Student: The target is the ascorbate-specific PTS system EIIA component from Mycoplasmoidales: MTSNDLIAFHKGNISWQESIRLAVSLLVKNNIAESGLADEIIKSTLKYGPYYVIAEKVALAHTAVCEYNKKPGMSLVIFENAIKFSENQKHEVNLLFCMSAIDSDSHMGILQKFANTLSQKDIVSKILNESDKTKIYEIFKGLI

The starting nanobody, numbered sequentially, is: EVQLVESGGGLVQAGGSLRLSCVASGITKGRPFMAWYRQPPGNERDWVATILGELTGYADSVKGRFTVSRDNAKNTLYLQMNSLEPEDTATYYCWDVFEPIWGQGTLVTVSS

Tutor: All the structures and binding outcomes here come from computation, and none is a measurement.

Student: What does K29F/T50V do to the nanobody?

Tutor: It is predicted to diminish binding sharply, leaving no reliable pose. K29 in CDR1 has no lasting contact, but T50 in CDR2 lies against target Y51 and hydrogen-bonds to its backbone. Valine has a similar shape without the hydroxyl, so losing that bond is a plausible cause, though K29F may contribute.

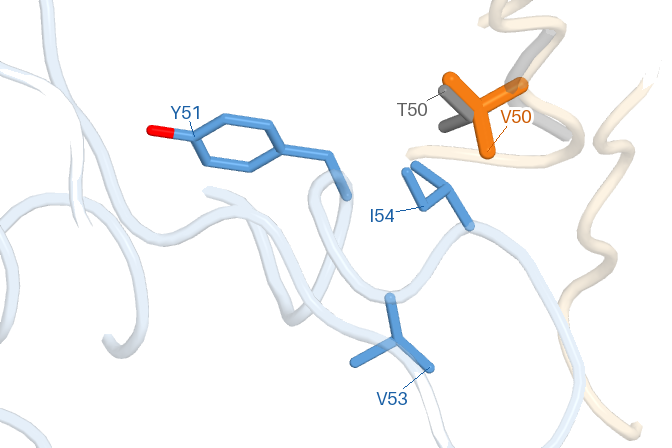
T50V overlaid on the earlier pose near target Y51, V53 and I54, with the old side chain gray, the new one orange and target residues blue. Here and below, any dashes link polar atoms that lie close in one sampled model; the text goes by what most predictions agree on, which may be fewer bonds.

Student: And T50G/W95Y?

Tutor: Computed binding falls steeply, and the binder cannot be placed with confidence. Both T50 and CDR3's W95 rest on target Y51. Glycine removes one side chain and tyrosine shrinks the other, probably leaving that ring poorly supported.

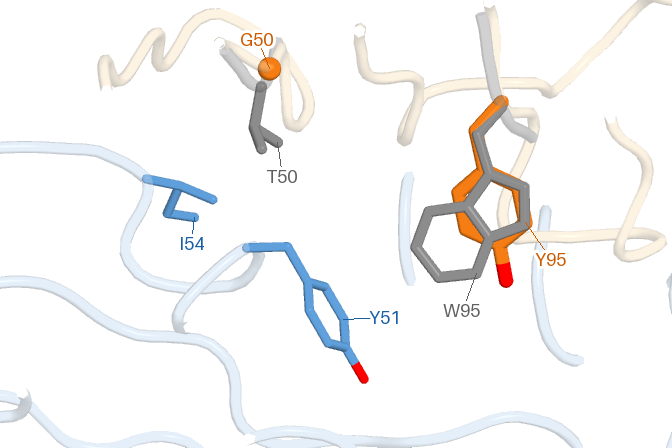
T50G/W95Y overlaid on the earlier pose, with target Y51 and I54.

Student: How does Y58E/P100R fare?

Tutor: It is predicted to boost binding greatly and becomes the running best. In CDR3, P100 only leans on target A64; arginine keeps that contact and reaches out to hydrogen-bond with target S44 and Y51. In CDR2, Y58 grazes target H91, whereas E58 bonds to it through its own backbone. Binder T50 also gains contact with target I54. Either substitution could be responsible.

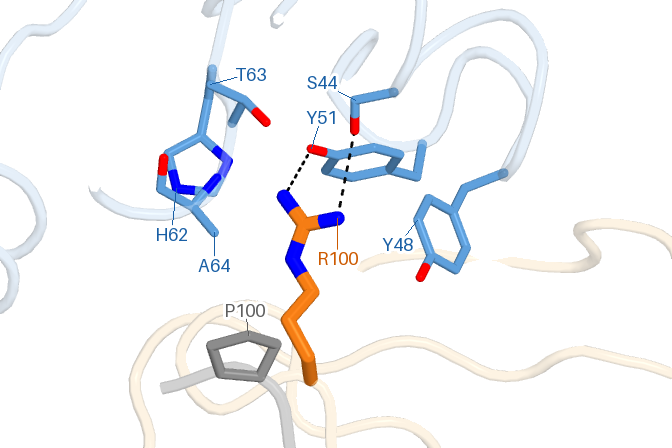
P100R with target S44, Y51 and A64.

Student: Building on that, what about G53S/L55K?

Tutor: Computed binding goes down a long way, with no dependable pose. In CDR2, G53 only brushes target A115, but L55 nestles among target I54, F114, A115 and L118. Lysine's charge probably suits that greasy patch badly.

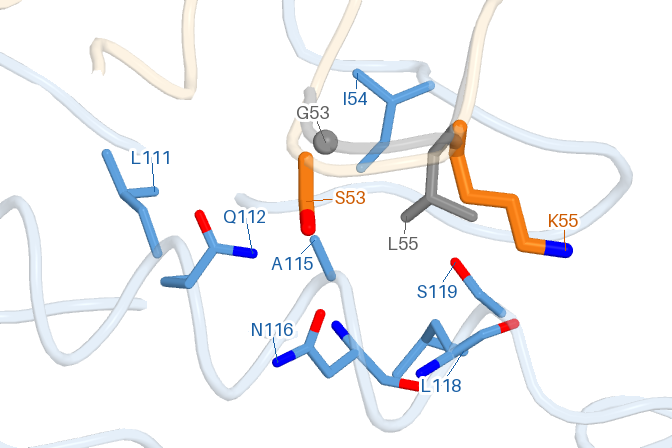
G53S/L55K overlaid on the earlier pose near target I54, A115 and L118.

Student: What happens with L52K/G57D?

Tutor: The pair is predicted to diminish binding severely, and no convincing complex emerges. L52 sits against target L111, F114 and A115, while G57 skims target V53 and I54. Both substitutions bring charge to nonpolar surfaces, where shedding water is likely costly.

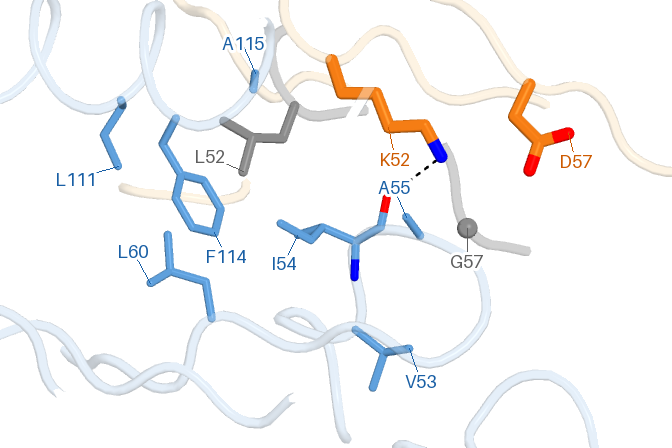
L52K/G57D with target V53, I54, L111 and F114.

Student: And E58Y/F98D?

Tutor: Computed binding is essentially unchanged, so the running best stays. Restoring Y58 gives up the backbone bond to target H91. In CDR3, F98 covers target S104, H107 and M108; aspartate still touches H107 and hydrogen-bonds to it and to target H62. Losses and gains may cancel, or both may be small.

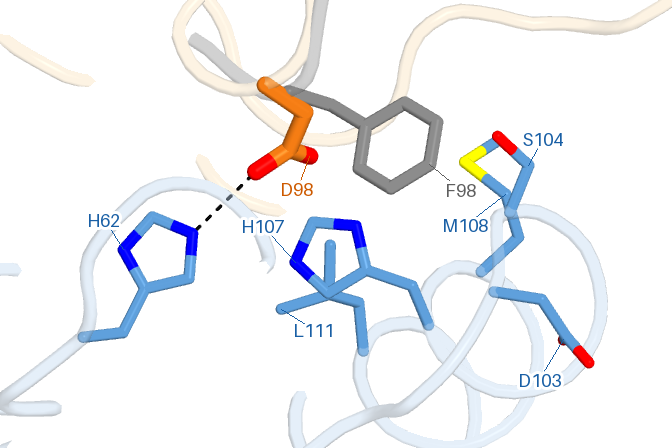
F98D with target H62, H107 and M108.

Student: What does P32K/F98L give?

Tutor: Computed binding goes down. In CDR1, P32 grazes target Q112, whereas lysine lies on target M108. L98 keeps target H107 and trades S104 and M108 for L111. Binder F33 also loses contact with target Y51, so perhaps removing the rigid proline beside it unsettles the loop.

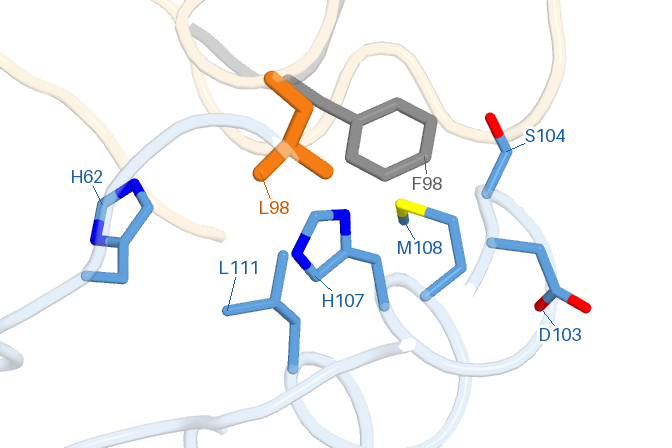
F98L with target H107, M108 and L111.

Student: How about G57Y/V97Y?

Tutor: That is predicted to diminish binding heavily, and the pose becomes uncertain. G57 lies close to target V53 and I54, and CDR3's V97 rests on target Y51. Either site may lack room for a large ring.

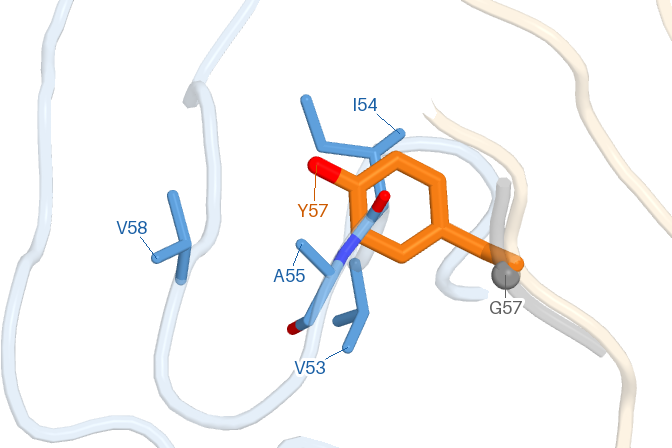
G57Y overlaid on the earlier pose near target V53 and I54.

Student: And L52D/A59G?

Tutor: Computed binding drops far, without a trustworthy pose. A59 hardly meets target Q89, so the likelier cause is a carboxylate replacing leucine against the nonpolar target residues L111, F114 and A115.

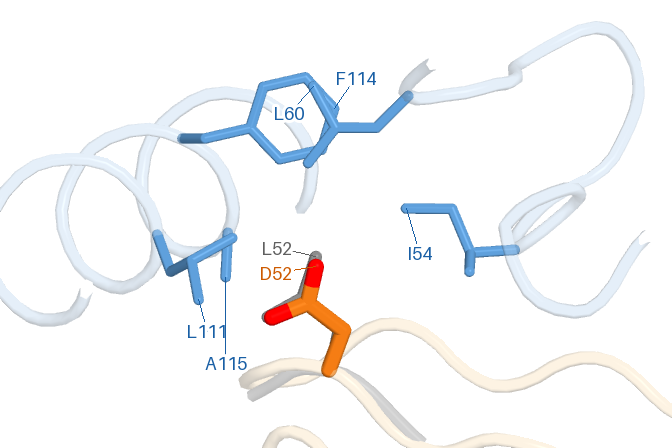
L52D overlaid on the earlier pose near target L111, F114 and A115.

Student: What comes of G53R/F98I?

Tutor: This mutant is predicted to boost binding and takes over as the running best. Where glycine only brushed target A115, arginine lies across it and hydrogen-bonds to target Q112 and N116, whose amides suit its polar tip. I98 keeps target H107 and M108 and exchanges S104 for L111, a natural partner for a hydrophobic side chain. Their separate contributions are unknown.

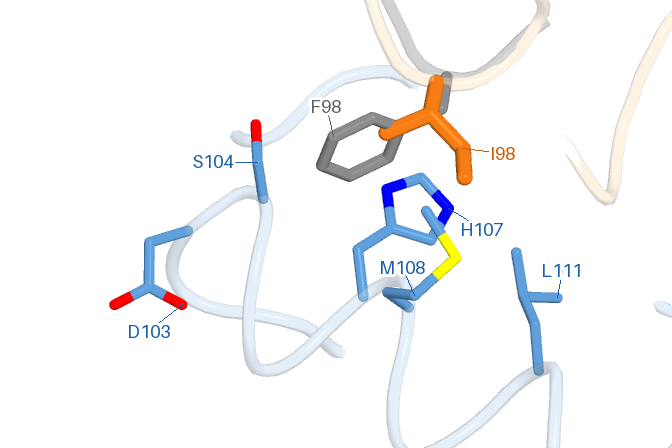
F98I with target H107, M108 and L111.

Student: From there, what does T50K/L52T do?

Tutor: Computed binding plunges, and no pose is credible. Lysine is probably too long to reproduce T50's bond to the backbone of target Y51, and threonine offers target L111 and F114 less nonpolar surface than L52 does.

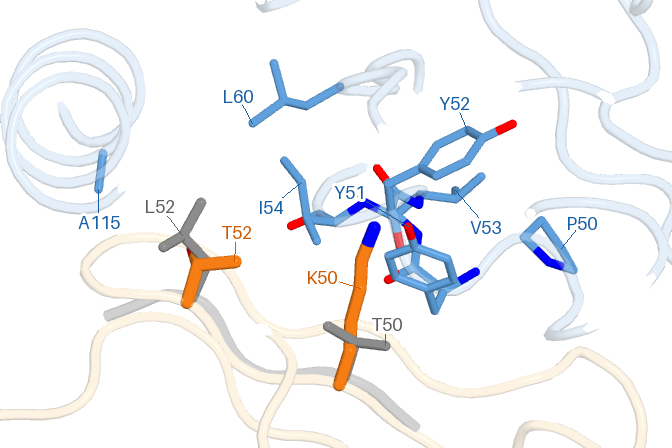
T50K/L52T overlaid on the earlier pose near target Y51 and I54.

Student: And L55F/W95I?

Tutor: It is predicted to diminish binding greatly. F55 keeps target A115 and L118 and adds S119, but leaves I54 and F114. W95 spans target Y48 and Y51, while isoleucine holds no lasting contact. Losing that broad aromatic surface could explain the drop, although both positions change.

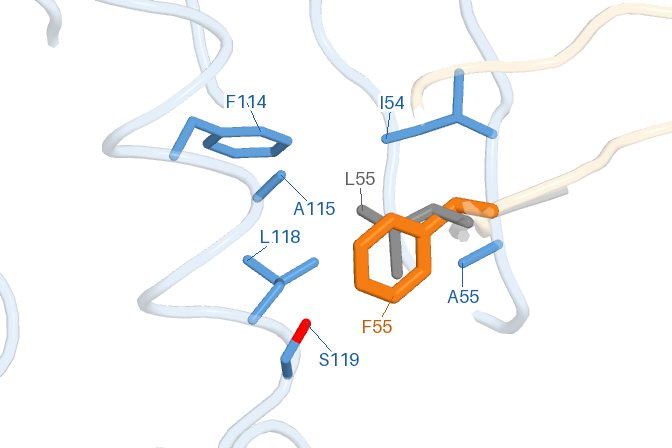
L55F with target F114, A115, L118 and S119.

Student: What about L52V/E99T?

Tutor: Computed binding goes down sharply. Valine touches target I54 instead of leucine's partners, L111 and F114. In CDR3, threonine loses E99's hydrogen bond to target S104. Both replacements may simply be too short.

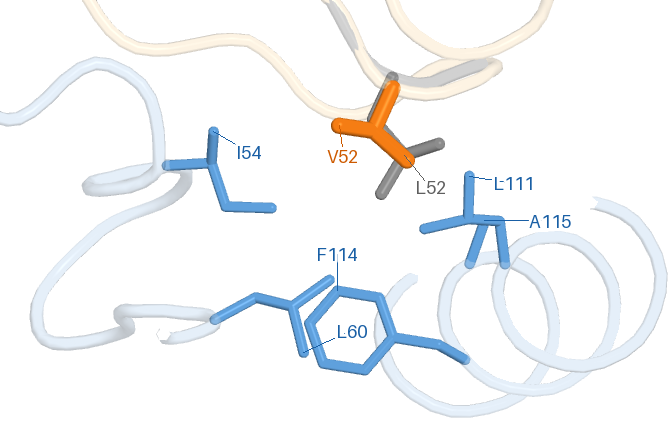
L52V with target I54, L111 and F114.

Student: How does L52F/A59H turn out?

Tutor: A large fall in binding is predicted. Phenylalanine keeps target L111 and F114 and adds I54 and A115, while H59, like alanine, only skims target Q89 and H91. Binder F33 gains target I54, but T50 loses it, R53 loses its bond to target Q112, and L55 leaves target A115. The larger ring may push its neighbours aside, so extra contact at one position need not mean a better fit.

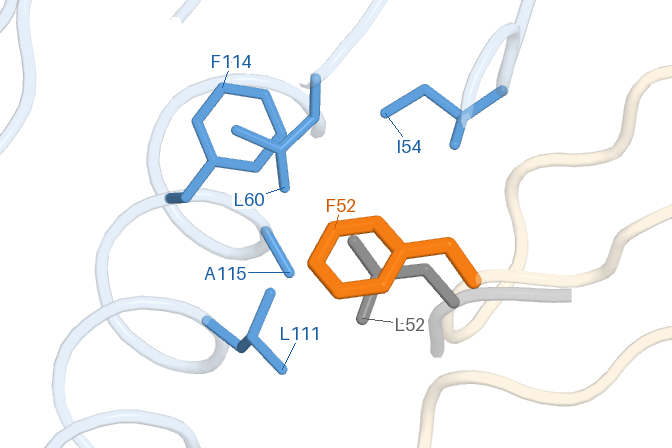
L52F with target I54, L111, F114 and A115.

Student: And R31E/L55F?

Tutor: Computed binding goes up, making this the running best. In CDR1, R31 has no lasting contact, while glutamate rests on target Q112. F55 retains target I54, A115 and L118, swapping F114 for S119. Binder F33 gains target I54, though T50 loses it, P32 leaves target M108, and R53's bond to Q112 goes. These mixed contacts don't clearly explain the gain. Still, L55F is evidently tolerated here, which points to W95I in the earlier pairing.

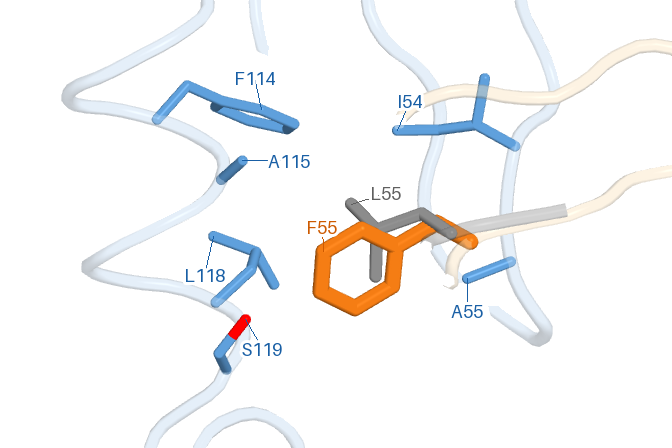
L55F with target I54, A115, L118 and S119.

Student: On that design, what does F55Y/R100M do?

Tutor: It is predicted to diminish binding drastically, with no settled pose. Tyrosine brings a hydroxyl to the mostly nonpolar patch around target I54 and L118, and methionine cannot replace R100's hydrogen bonds to target S44 and Y51.

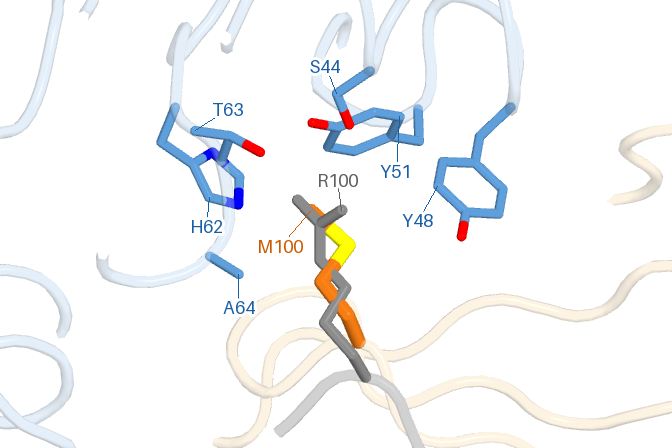
R100M with target S44, Y51, T63 and A64.

Student: And K29H/R100M?

Tutor: Computed binding again goes far down. In the running best, K29 forms a salt bridge with target D105, which histidine loses. M100 lies against target Y51, T63 and A64 but lacks arginine's hydrogen bonds. Binder E54, F55 and D60 also lose links to target S119, I54 and Q89, respectively. Both R100M mutants suggest that the polar tip matters, though neither isolates it.

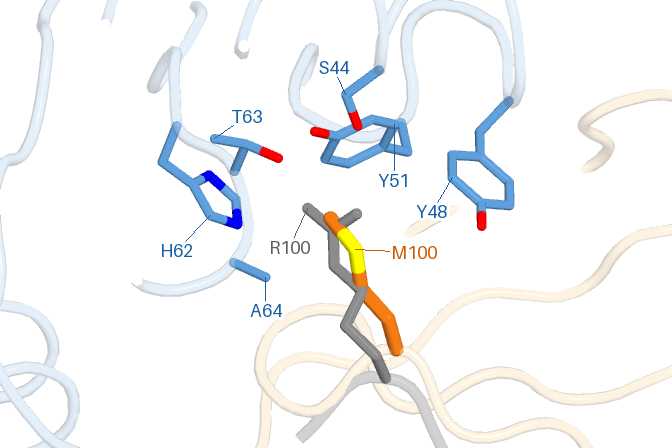
R100M with target S44, Y51 and A64.

Student: What about E31P/G57I?

Tutor: The pair is predicted to diminish binding steeply and yields no reliable pose. Proline constrains CDR1 where E31 meets target Q112, and isoleucine adds bulk beside target V53 and I54. Every mutant replacing G57 loses its pose, hinting that this spot needs glycine's smallness or flexibility.

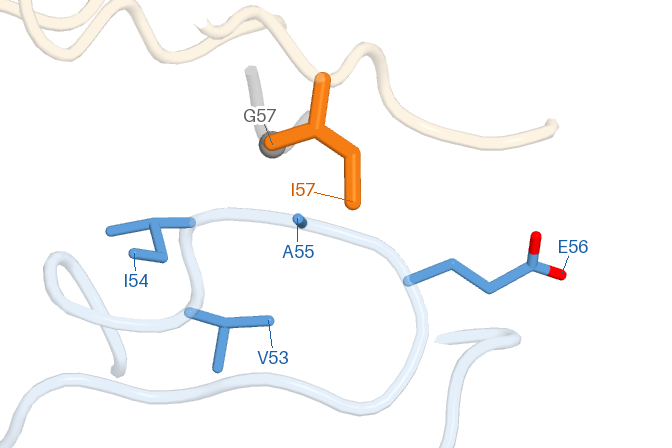
G57I with target V53 and I54.

Student: Which design is best overall?

Tutor: The one carrying R31E/G53R/L55F/Y58E/F98I/P100R, whose computed binding is far above the start's, with a confidently modelled interface. Its sequence is: EVQLVESGGGLVQAGGSLRLSCVASGITKGEPFMAWYRQPPGNERDWVATILREFTGEADSVKGRFTVSRDNAKNTLYLQMNSLEPEDTATYYCWDVIERIWGQGTLVTVSS

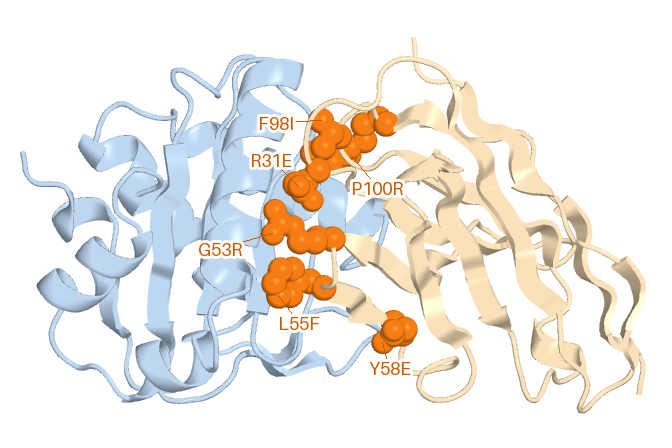
The final complex, with the target pale blue, the binder pale orange and side chains that differ from the start as orange spheres.

Student: So what does this target want from a binder?

Tutor: The predictions favor surrounding target Y48 and Y51 with the binder's aromatic Y37, W47, W95 and W102, plus compact V97 and T50, which bonds to Y51's backbone. On the target's nonpolar patch, they favor leucine at binder position 52 against F114, phenylalanine or leucine at 55 against I54 and L118, and isoleucine at 98 against H107 and L111, with F33 alongside. Binder T56 pairs with I54 backbone to backbone, and G57 seems best left alone.

Around these, they favor long polar side chains: binder R100 reaching target S44 and Y51, R53 reaching N116, E99 reaching S104, and K29 pairing with D105.

They disfavor charge at binder positions 52 and 55, resizing L52, replacing T50, shrinking W95, adding bulk at 57 or 97, and removing R100's polar tip. Since the substitutions all come in pairs, each single-position preference remains an inference.